Target, an archaeal dinitrogenase iron-molybdenum cofactor biosynthesis domain-containing protein: MVHVERIEFGEIVIEGRRYAHDVTIHPDGRVTPRSGGHHIRREEVEVVLREGAEVVVVGCGIYGVAKMREEDVEALRSKGAEIHLLKSPDAVEVLKKLSGKRRVGAIIHVTC

Starting nanobody binder, numbered sequentially along the chain: EVQLVESGGGLVQAGGSLRLSCVASGITFGNYAMAWYRQPPGNERDWVATINNWGTFYADSVKGRFTVSRDNAKNTLYLQMNSLEPEDTATYYCWDTRYDIWGQGTLVTVSS

Predicted structure:
Amino acid sequence: MVHVERIEFGEIVIEGRRYAHDVTIHPDGRVTPRSGGHHIRREEVEVVLREGAEVVVVGCGIYGVAKMREEDVEALRSKGAEIHLLKSPDAVEVLKKLSGKRRVGAIIHVTC
Amino acid sequence: EVQLVESGGGLVQAGGSLRLSCVASGITFGNYAMAWYRQPPGNERDWVATINNWGTFYADSVKGRFTVSRDNAKNTLYLQMNSLEPEDTATYYCWDTRYDIWGQGTLVTVSS
Repeated sequence: MVHVERIEFGEIVIEGRRYAHDVTIHPDGRVTPRSGGHHIRREEVEVVLREGAEVVVVGCGIYGVAKMREEDVEALRSKGAEIHLLKSPDAVEVLKKLSGKRRVGAIIHVTC
Repeated sequence: EVQLVESGGGLVQAGGSLRLSCVASGITFGNYAMAWYRQPPGNERDWVATINNWGTFYADSVKGRFTVSRDNAKNTLYLQMNSLEPEDTATYYCWDTRYDIWGQGTLVTVSS
């Protein structure tokens, strides 16, 4: 499955490839770009849930500036979603722990 | 206090069918993600199927043959396995992501 190697300000390395932009990591291992900056939308999380994610990890940026609205998080959790919102370096460490054990989706902001 | 107990495994001829059950105690399933995994003899656990509030999802190797479902009134998760192949031989495990717990497993042996 997908292996996240590291994150630095402005880039994330996944399976030996460098991505100098925000990414969505899908439960099947695909890595796609995301746009949206510091606003992480409920619909972005729902994409990976509709692909069978058991858990969703949201990387809120190196300094945690990116956010989801509390109402969106609550709405998804009330429908049974397991969502972890963390600064992106912490999110990467959680992804490393979950890799190979669960079907994980992730939304990672790589800058602030 | 939380326990998952799988049942319904056994020896079956190739082409046959089995239905596995997973009964929970100490929790209520509800809309939370639940999954089936399997461990072939001498190999690592592989994902089989997931059910969440957004749908049901399957590994490519079992699509069209296996169906995951749940009955919340009976607090039971099911895996209907049709058109069984010898490669489906494994110990099958139920998984609940909220509590990070595994059941004891139920052995399925498919003979040719």

All structures here are predicted, and the binding outcomes are computed from them rather than measured.

## Mutant 1: N53Q

Is the binder predicted to bind the target better with N53Q?

Result: No, far worse. The binder's Asn53, in CDR2, only grazes target Lys79, yet with the longer glutamine no reliable complex emerges. So light a contact does not explain the loss. The starting design stays.

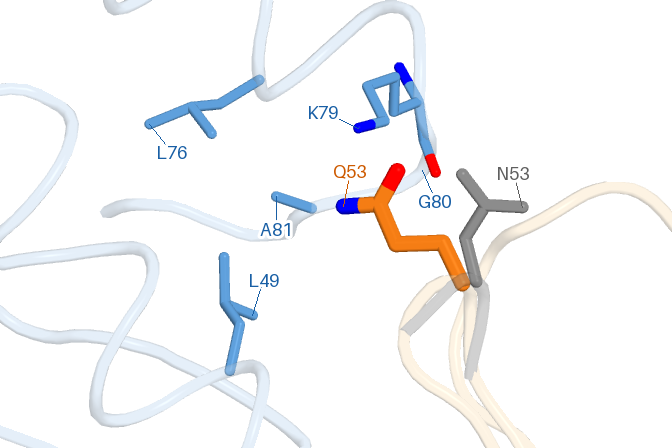
N53Q laid onto the earlier pose near target Leu49, Lys79 and Gly80, with the old side chain gray, the new one orange and target residues blue. The close-ups each come from a single predicted structure, whose polar contacts are dashed; the text counts only contacts that most of the models share.

## Mutant 2: W95R

Relative to the starting design, is W95R modelled as a tighter or a looser binder?

Result: Tighter. In CDR3, Trp95 rests against target Arg102, whereas arginine puts a like charge beside it, which hardly explains a gain. The benefit may lie elsewhere: binder Tyr37 and Thr50 gain hydrogen bonds to the backbone of target Arg103 and Gly52, respectively, although Thr50 gives up its bond to target Glu54. W95R is carried forward.

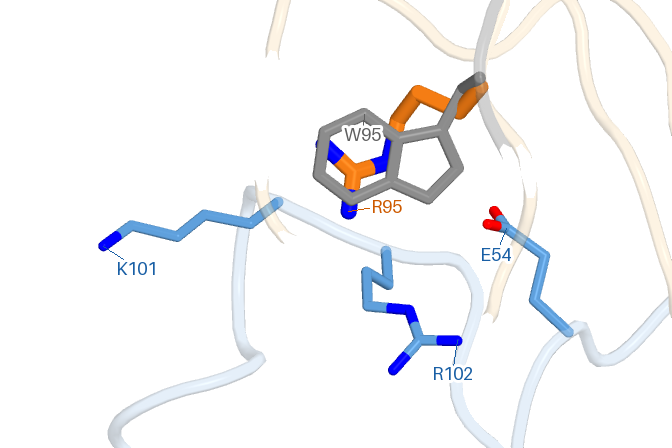
W95R beside target Glu54, Lys101 and Arg102.

## Mutant 3: N53S

Is N53S a gain, a loss or neutral for predicted binding?

Result: Gain. In the best design so far, binder Asn53 lies against target Lys79 and hydrogen-bonds to its backbone. Serine does the same with a shorter side chain, which may fit more easily against this helical residue. N53S is kept.

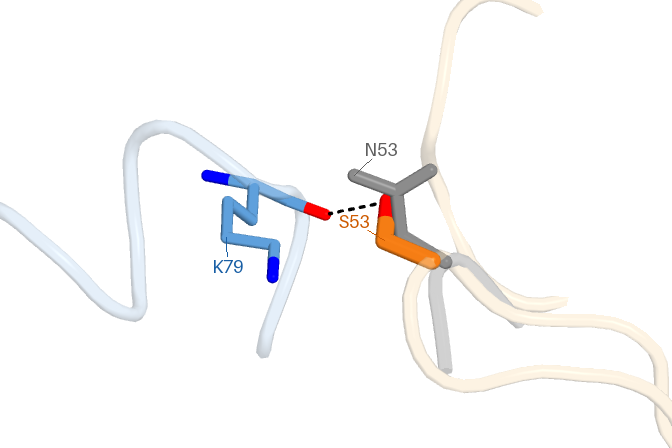
N53S beside target Lys79.

## Mutant 4: R95E

Would you expect R95E to improve, impair or maintain binding?

Result: Likely impairs. Binder Arg95 now forms a salt bridge with target Glu54 while touching the like-charged Arg102. Glutamate reverses this, pairing with target Arg102 but facing the negative Glu54. The trade suggests that suiting Glu54 matters more. Arg95 stays.

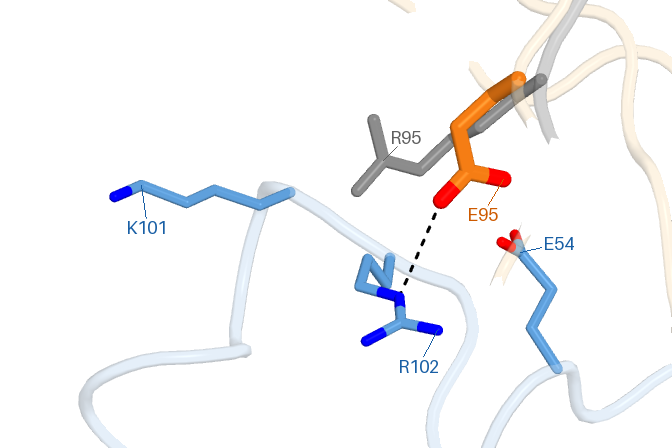
R95E with target Glu54 and Arg102.

## Mutant 5: R95K

Does the modelled binding improve with R95K?

Result: No, it worsens. Lysine keeps the salt bridge to target Glu54 but lacks arginine's packing against target Arg102. Binder Ala35 also loses contact with Glu54, and binder Thr97 loses hydrogen bonds to target Glu82 and the Glu54 backbone. Positive charge alone seems insufficient, and arginine's broad, flat tip may matter.

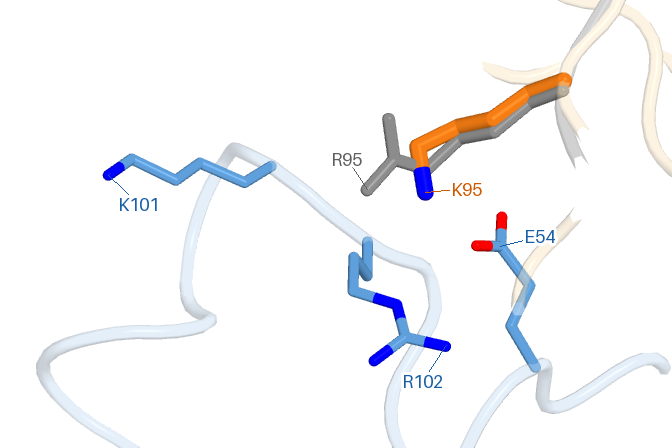
R95K with target Glu54 and Arg102.

## Mutant 6: A35N

Compared with the best design so far, should A35N bind more tightly or more loosely?

Result: More loosely, by prediction. Ala35, in CDR1, touches target Glu54, and so does asparagine. The larger polar group gains no hydrogen bond to the target, so it may be costly to bury. Ala35 is retained.

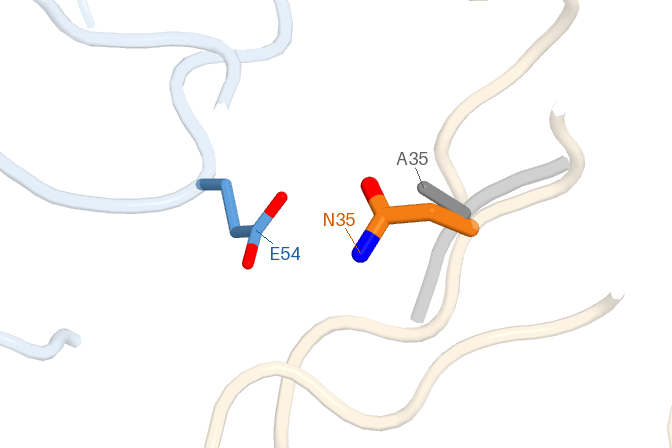
A35N next to target Glu54.

## Mutant 7: N52G

Does N52G count as a gain, a loss or neutral for computed binding?

Result: A large loss. Asn52, in CDR2, hydrogen-bonds to the backbone of target Leu49, while glycine makes no lasting contact. Binder Tyr37 and Thr50 also lose their bonds to the target backbone, despite new packing by binder Trp47 and Arg95. Asn52 probably helps hold the loop in position, and it stays.

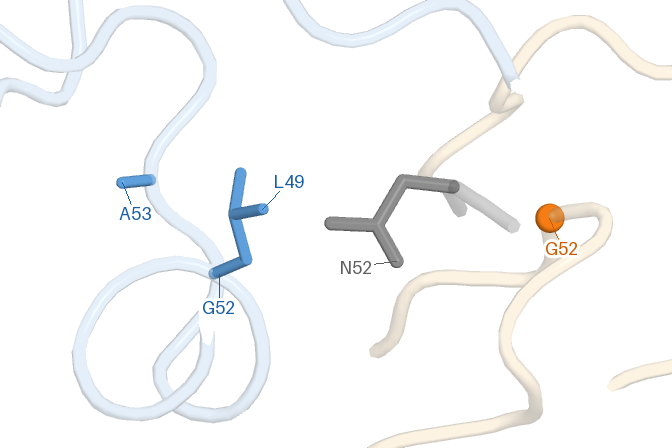
N52G near target Leu49, Gly52 and Ala53.

## Mutant 8: T97K

Is T97K expected to improve, impair or maintain binding?

Result: Likely impairs, severely. Thr97, in CDR3, hydrogen-bonds to target Glu82, Arg102 and the Glu54 backbone. Lysine abandons these bonds, instead reaching the backbone of target Gly80 and leaning on Glu82. A long, positive side chain may fit poorly so near target Arg102.

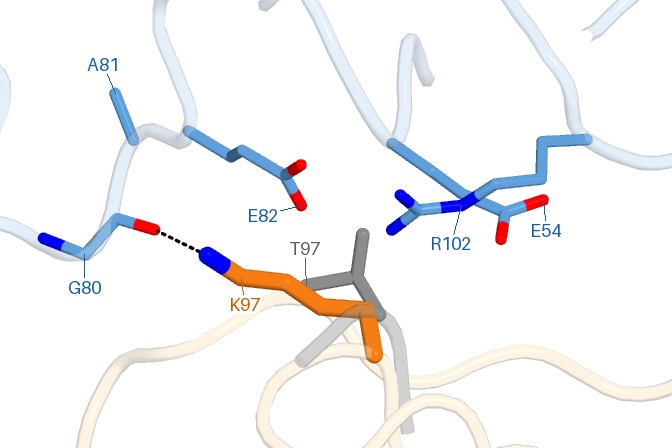
T97K among target Glu54, Gly80, Glu82 and Arg102.

## Mutant 9: N31A, N52Y, F57H

Is binding predicted to be better with N31A, N52Y and F57H together?

Result: No, far worse, and the binder finds no convincing placement. Beforehand, its Asn31 in CDR1 bonds to the backbone of target Ser78, its Asn52 bonds to that of Leu49, and its Phe57 in CDR2 covers target Arg50, Glu51 and Gly52. Removing those amides may hurt, but no single mutation can be blamed.

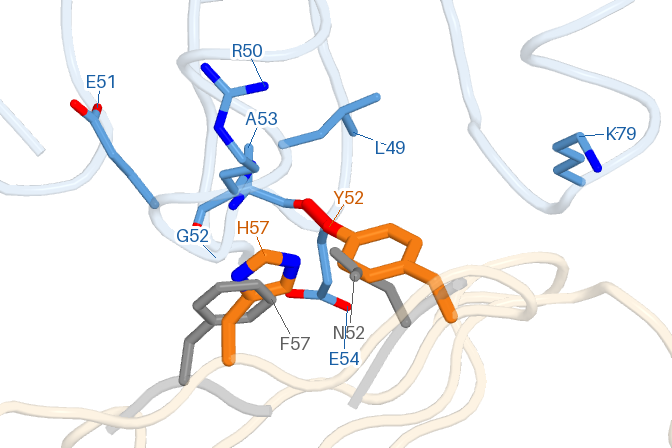
F57H and N52Y near target Leu49, Arg50, Glu51 and Gly52.

## Mutant 10: S53Y

Against the best design so far, is S53Y predicted to be tighter or looser?

Result: Looser. Tyrosine still touches target Lys79 but lacks serine's hydrogen bond to its backbone. Binder Asn31 and Thr50 lose their bonds to the target backbone too, as though the ring nudges the loops out of place.

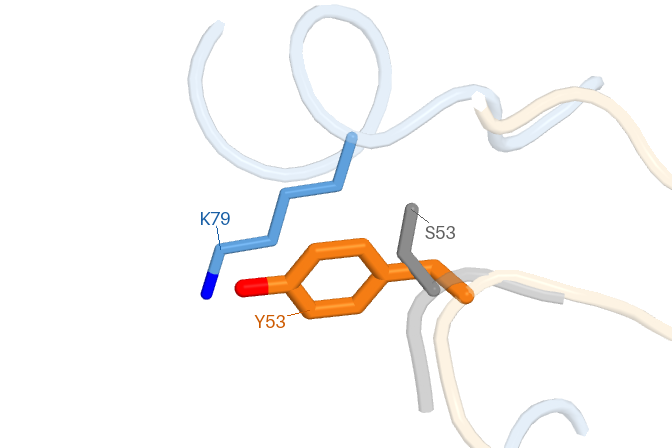
S53Y beside target Lys79.

## Mutant 11: S53R

Would you label S53R a gain, a loss or neutral for modelled binding?

Result: A large loss. Arginine also lies against target Lys79 without the backbone bond, and brings a positive charge toward a lysine. Together with glutamine and tyrosine, it suggests that binder position 53 suits a short polar residue. Ser53 stays.

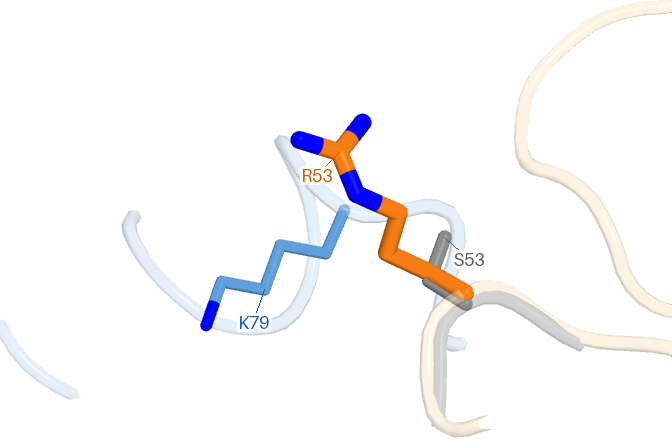
S53R beside target Lys79.

## Mutant 12: Y32Q, A35H, W54N

Should Y32Q, A35H and W54N together improve, impair or maintain predicted binding?

Result: They likely impair it greatly, leaving no dependable model of the complex. In the best design so far, binder Tyr32 in CDR1 touches target Gly80, and binder Ala35 touches Glu54. The binder's Trp54, in CDR2, nestles among target Glu46, Leu49, Arg50, Leu76, Lys79 and Ala81, and hydrogen-bonds to Glu46. Asparagine could hardly fill that space, though its effect is not isolated.

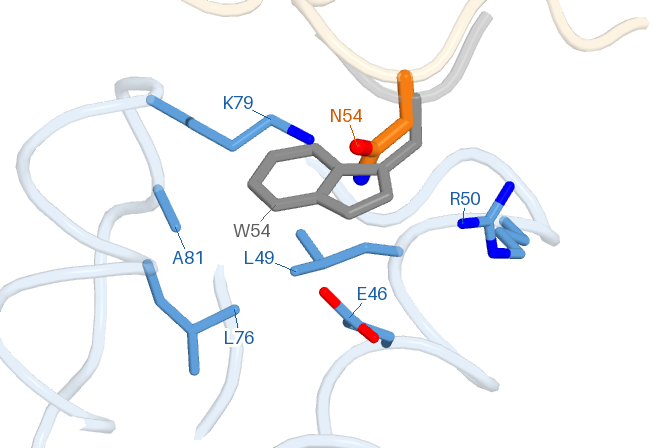
W54N laid onto the earlier pose among target Glu46, Leu49, Arg50, Leu76, Lys79 and Ala81.

## Mutant 13: T50Q

Does the binder bind better in the prediction with T50Q?

Result: No, far worse. The binder's Thr50, in CDR2, touches target Gly52 and bonds to its backbone. Glutamine keeps this and also reaches the target's Ala53 backbone and Glu54. However, binder Ala35, Tyr37 and Trp54 each lose a contact, so the extra length may disturb the surrounding fit.

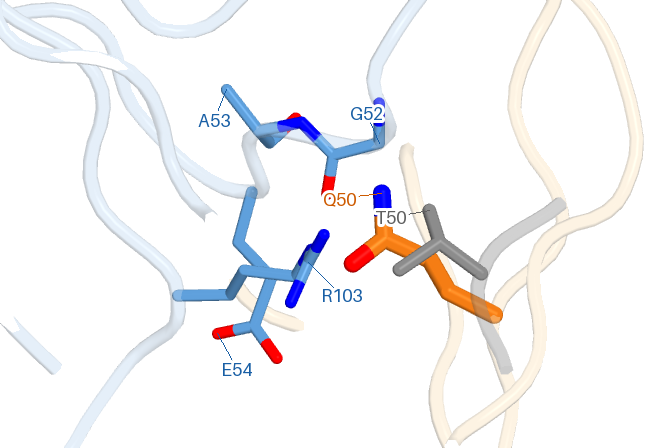
T50Q along target Gly52, Ala53 and Glu54.

## Mutant 14: R95Y

Is R95Y computed to bind more tightly or more loosely than the best design so far?

Result: Neither; predicted affinity is about the same. Tyrosine gives up the salt bridge but lies against target Glu54 and Arg102, hydrogen-bonding to the latter. This, and removing the like charge, may offset contacts lost by binder Trp54 and Thr97. Arg95 is kept.

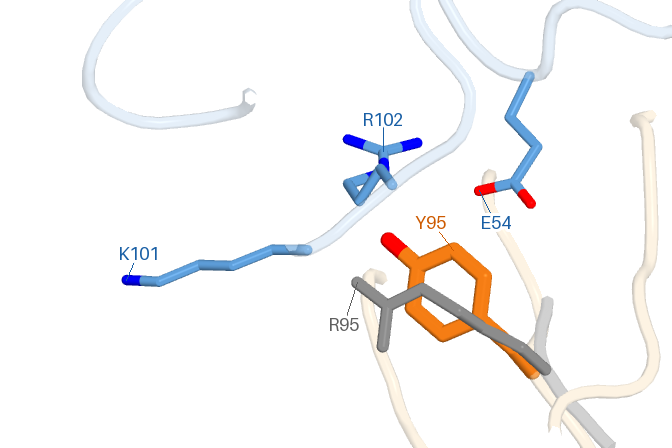
R95Y with target Glu54 and Arg102.

## Mutant 15: A33V

For predicted binding, is A33V a gain, a loss or neutral?

Result: Loss. Ala33, in CDR1, just brushes target Glu54 and Gly80. Valine presses on Glu54, while binder Thr97 loses its bonds to target Glu82 and the Glu54 backbone. Valine may disturb these polar contacts without supplying a bond of its own.

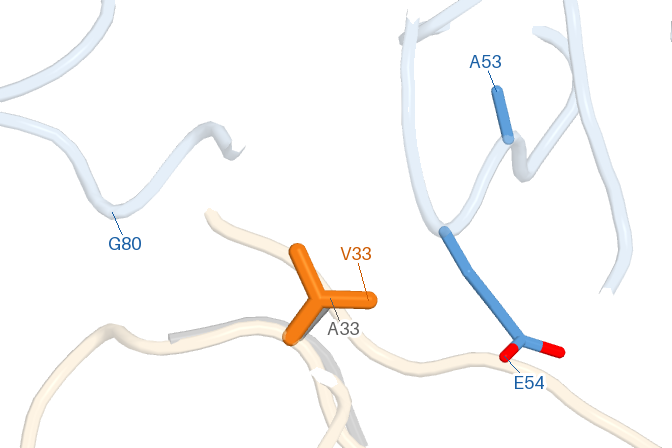
A33V near target Ala53, Glu54 and Gly80.

## Mutant 16: T50N, T97W, R98D

Do you expect T50N, T97W and R98D together to improve, impair or maintain binding?

Result: They likely impair it sharply, and no trustworthy binding arrangement is found. Binder Thr50 and Thr97 both supply hydrogen bonds beforehand, while binder Arg98, in CDR3, scarcely meets target Arg102. Enlarging the threonines may cause crowding, but the effects cannot be separated.

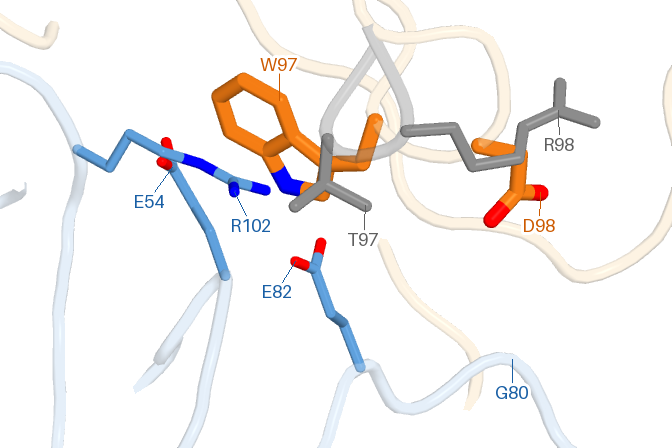
T97W and R98D near target Glu54, Glu82 and Arg102.

## Mutant 17: N31Y, R95S, R98E

Is modelled binding better with N31Y, R95S and R98E?

Result: No, far worse. Binder Tyr31 touches target Lys79 but lacks asparagine's bond to the Ser78 backbone. Binder Ser95 gives up the salt bridge to target Glu54, and binder Glu98 only skims target Glu82. Binder Thr50 also leaves target Gly52. Together these losses appear to outweigh a new salt bridge from binder Asp100 to target Arg102.

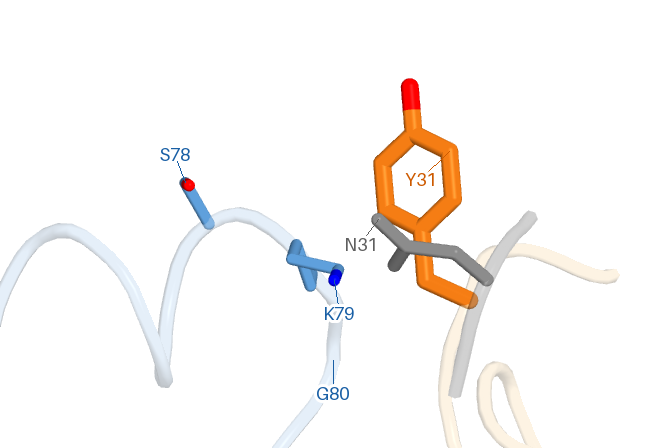
N31Y near target Ser78, Lys79 and Gly80.

## Mutant 18: A33Y, F57P, T97G

Relative to the best design so far, is the mutant with A33Y, F57P and T97G predicted to be tighter or looser?

Result: Tighter. Unlike alanine or valine, binder Tyr33 hydrogen-bonds to the backbone of target Gly52, and it lies across target Ala53 and Glu54. Binder Pro57 keeps only the Glu51 contact of phenylalanine. Binder Gly97 sheds threonine's hydrogen bonds, and binder Ala35 and Tyr37 lose touch with target Glu54. Tyr33's contacts may compensate, but the credit belongs to the set, which is carried forward.

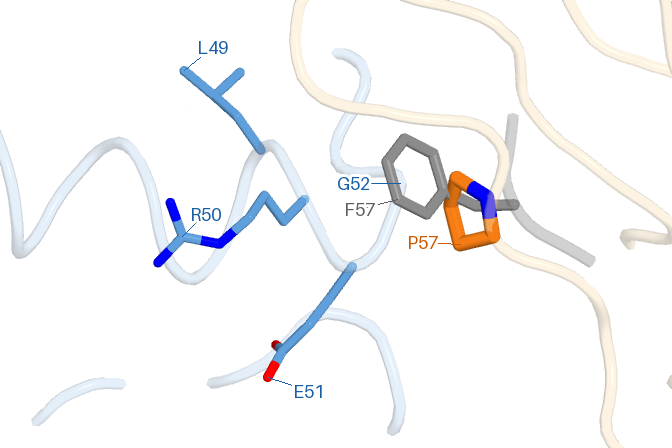
F57P near target Arg50, Glu51 and Gly52.

## Mutant 19: N31I

Would you call N31I a gain, a loss or neutral for computed binding?

Result: Neutral. Binder Asn31 now hydrogen-bonds to the backbone of target Ser78 and Lys79. Isoleucine replaces those bonds with nonpolar contact against Lys79 and Gly80, apparently an even exchange. Asn31 stays.

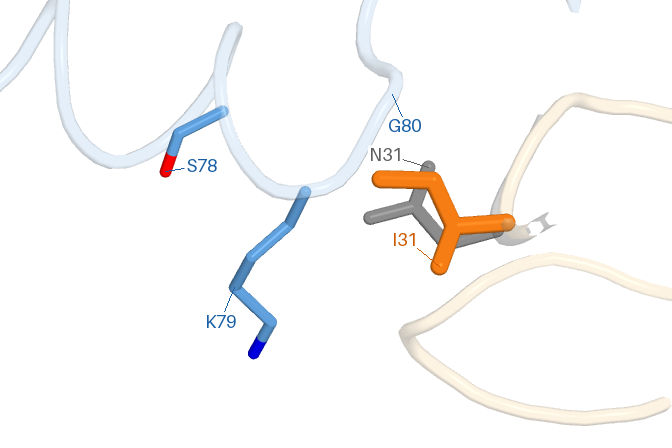
N31I near target Ser78, Lys79 and Gly80.

## What this target wants

The best design overall is mutant 18, carrying A33Y, N53S, F57P, W95R and T97G. It is predicted to bind far better than the start, with a confidently modelled interface.

Final sequence: EVQLVESGGGLVQAGGSLRLSCVASGITFGNYYMAWYRQPPGNERDWVATINSWGTPYADSVKGRFTVSRDNAKNTLYLQMNSLEPEDTATYYCRDGRYDIWGQGTLVTVSS

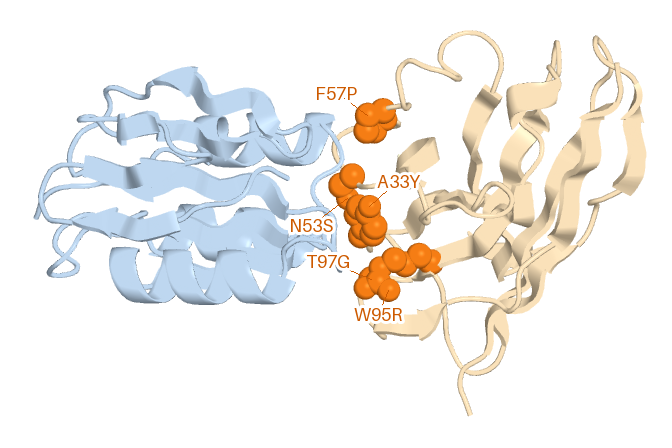
The whole final complex, with the target pale blue, the binder pale orange and side chains that differ from the start as orange spheres.

The predictions favor a CDR2 that combines a large aromatic residue with compact polar neighbors. Binder Trp54 covers the largely helical patch around target Leu49, Leu76 and Lys79, while binder Asn52 and Ser53 bond to the backbone of target Leu49 and Lys79. Binder Thr50 sits against target Gly52.

Between target Glu54 and Arg102, they favor arginine at binder position 95, with tyrosine about equal, probably because both can engage the two sides. Binder Tyr33 bonds to the target's Gly52 loop and is favored as a set with Pro57 and Gly97. Binder position 31 accepts asparagine or isoleucine, while binder Tyr32 and framework Trp47 add packing on target Gly80 and Arg103.

In the binder, the predictions argue against long or bulky residues at 53, glycine at 52, glutamine at 50, valine at 33, asparagine at 35, lysine or glutamate at 95, and lysine at 97. An added contact often comes at the expense of neighboring ones, so judge each side chain by how the whole interface responds.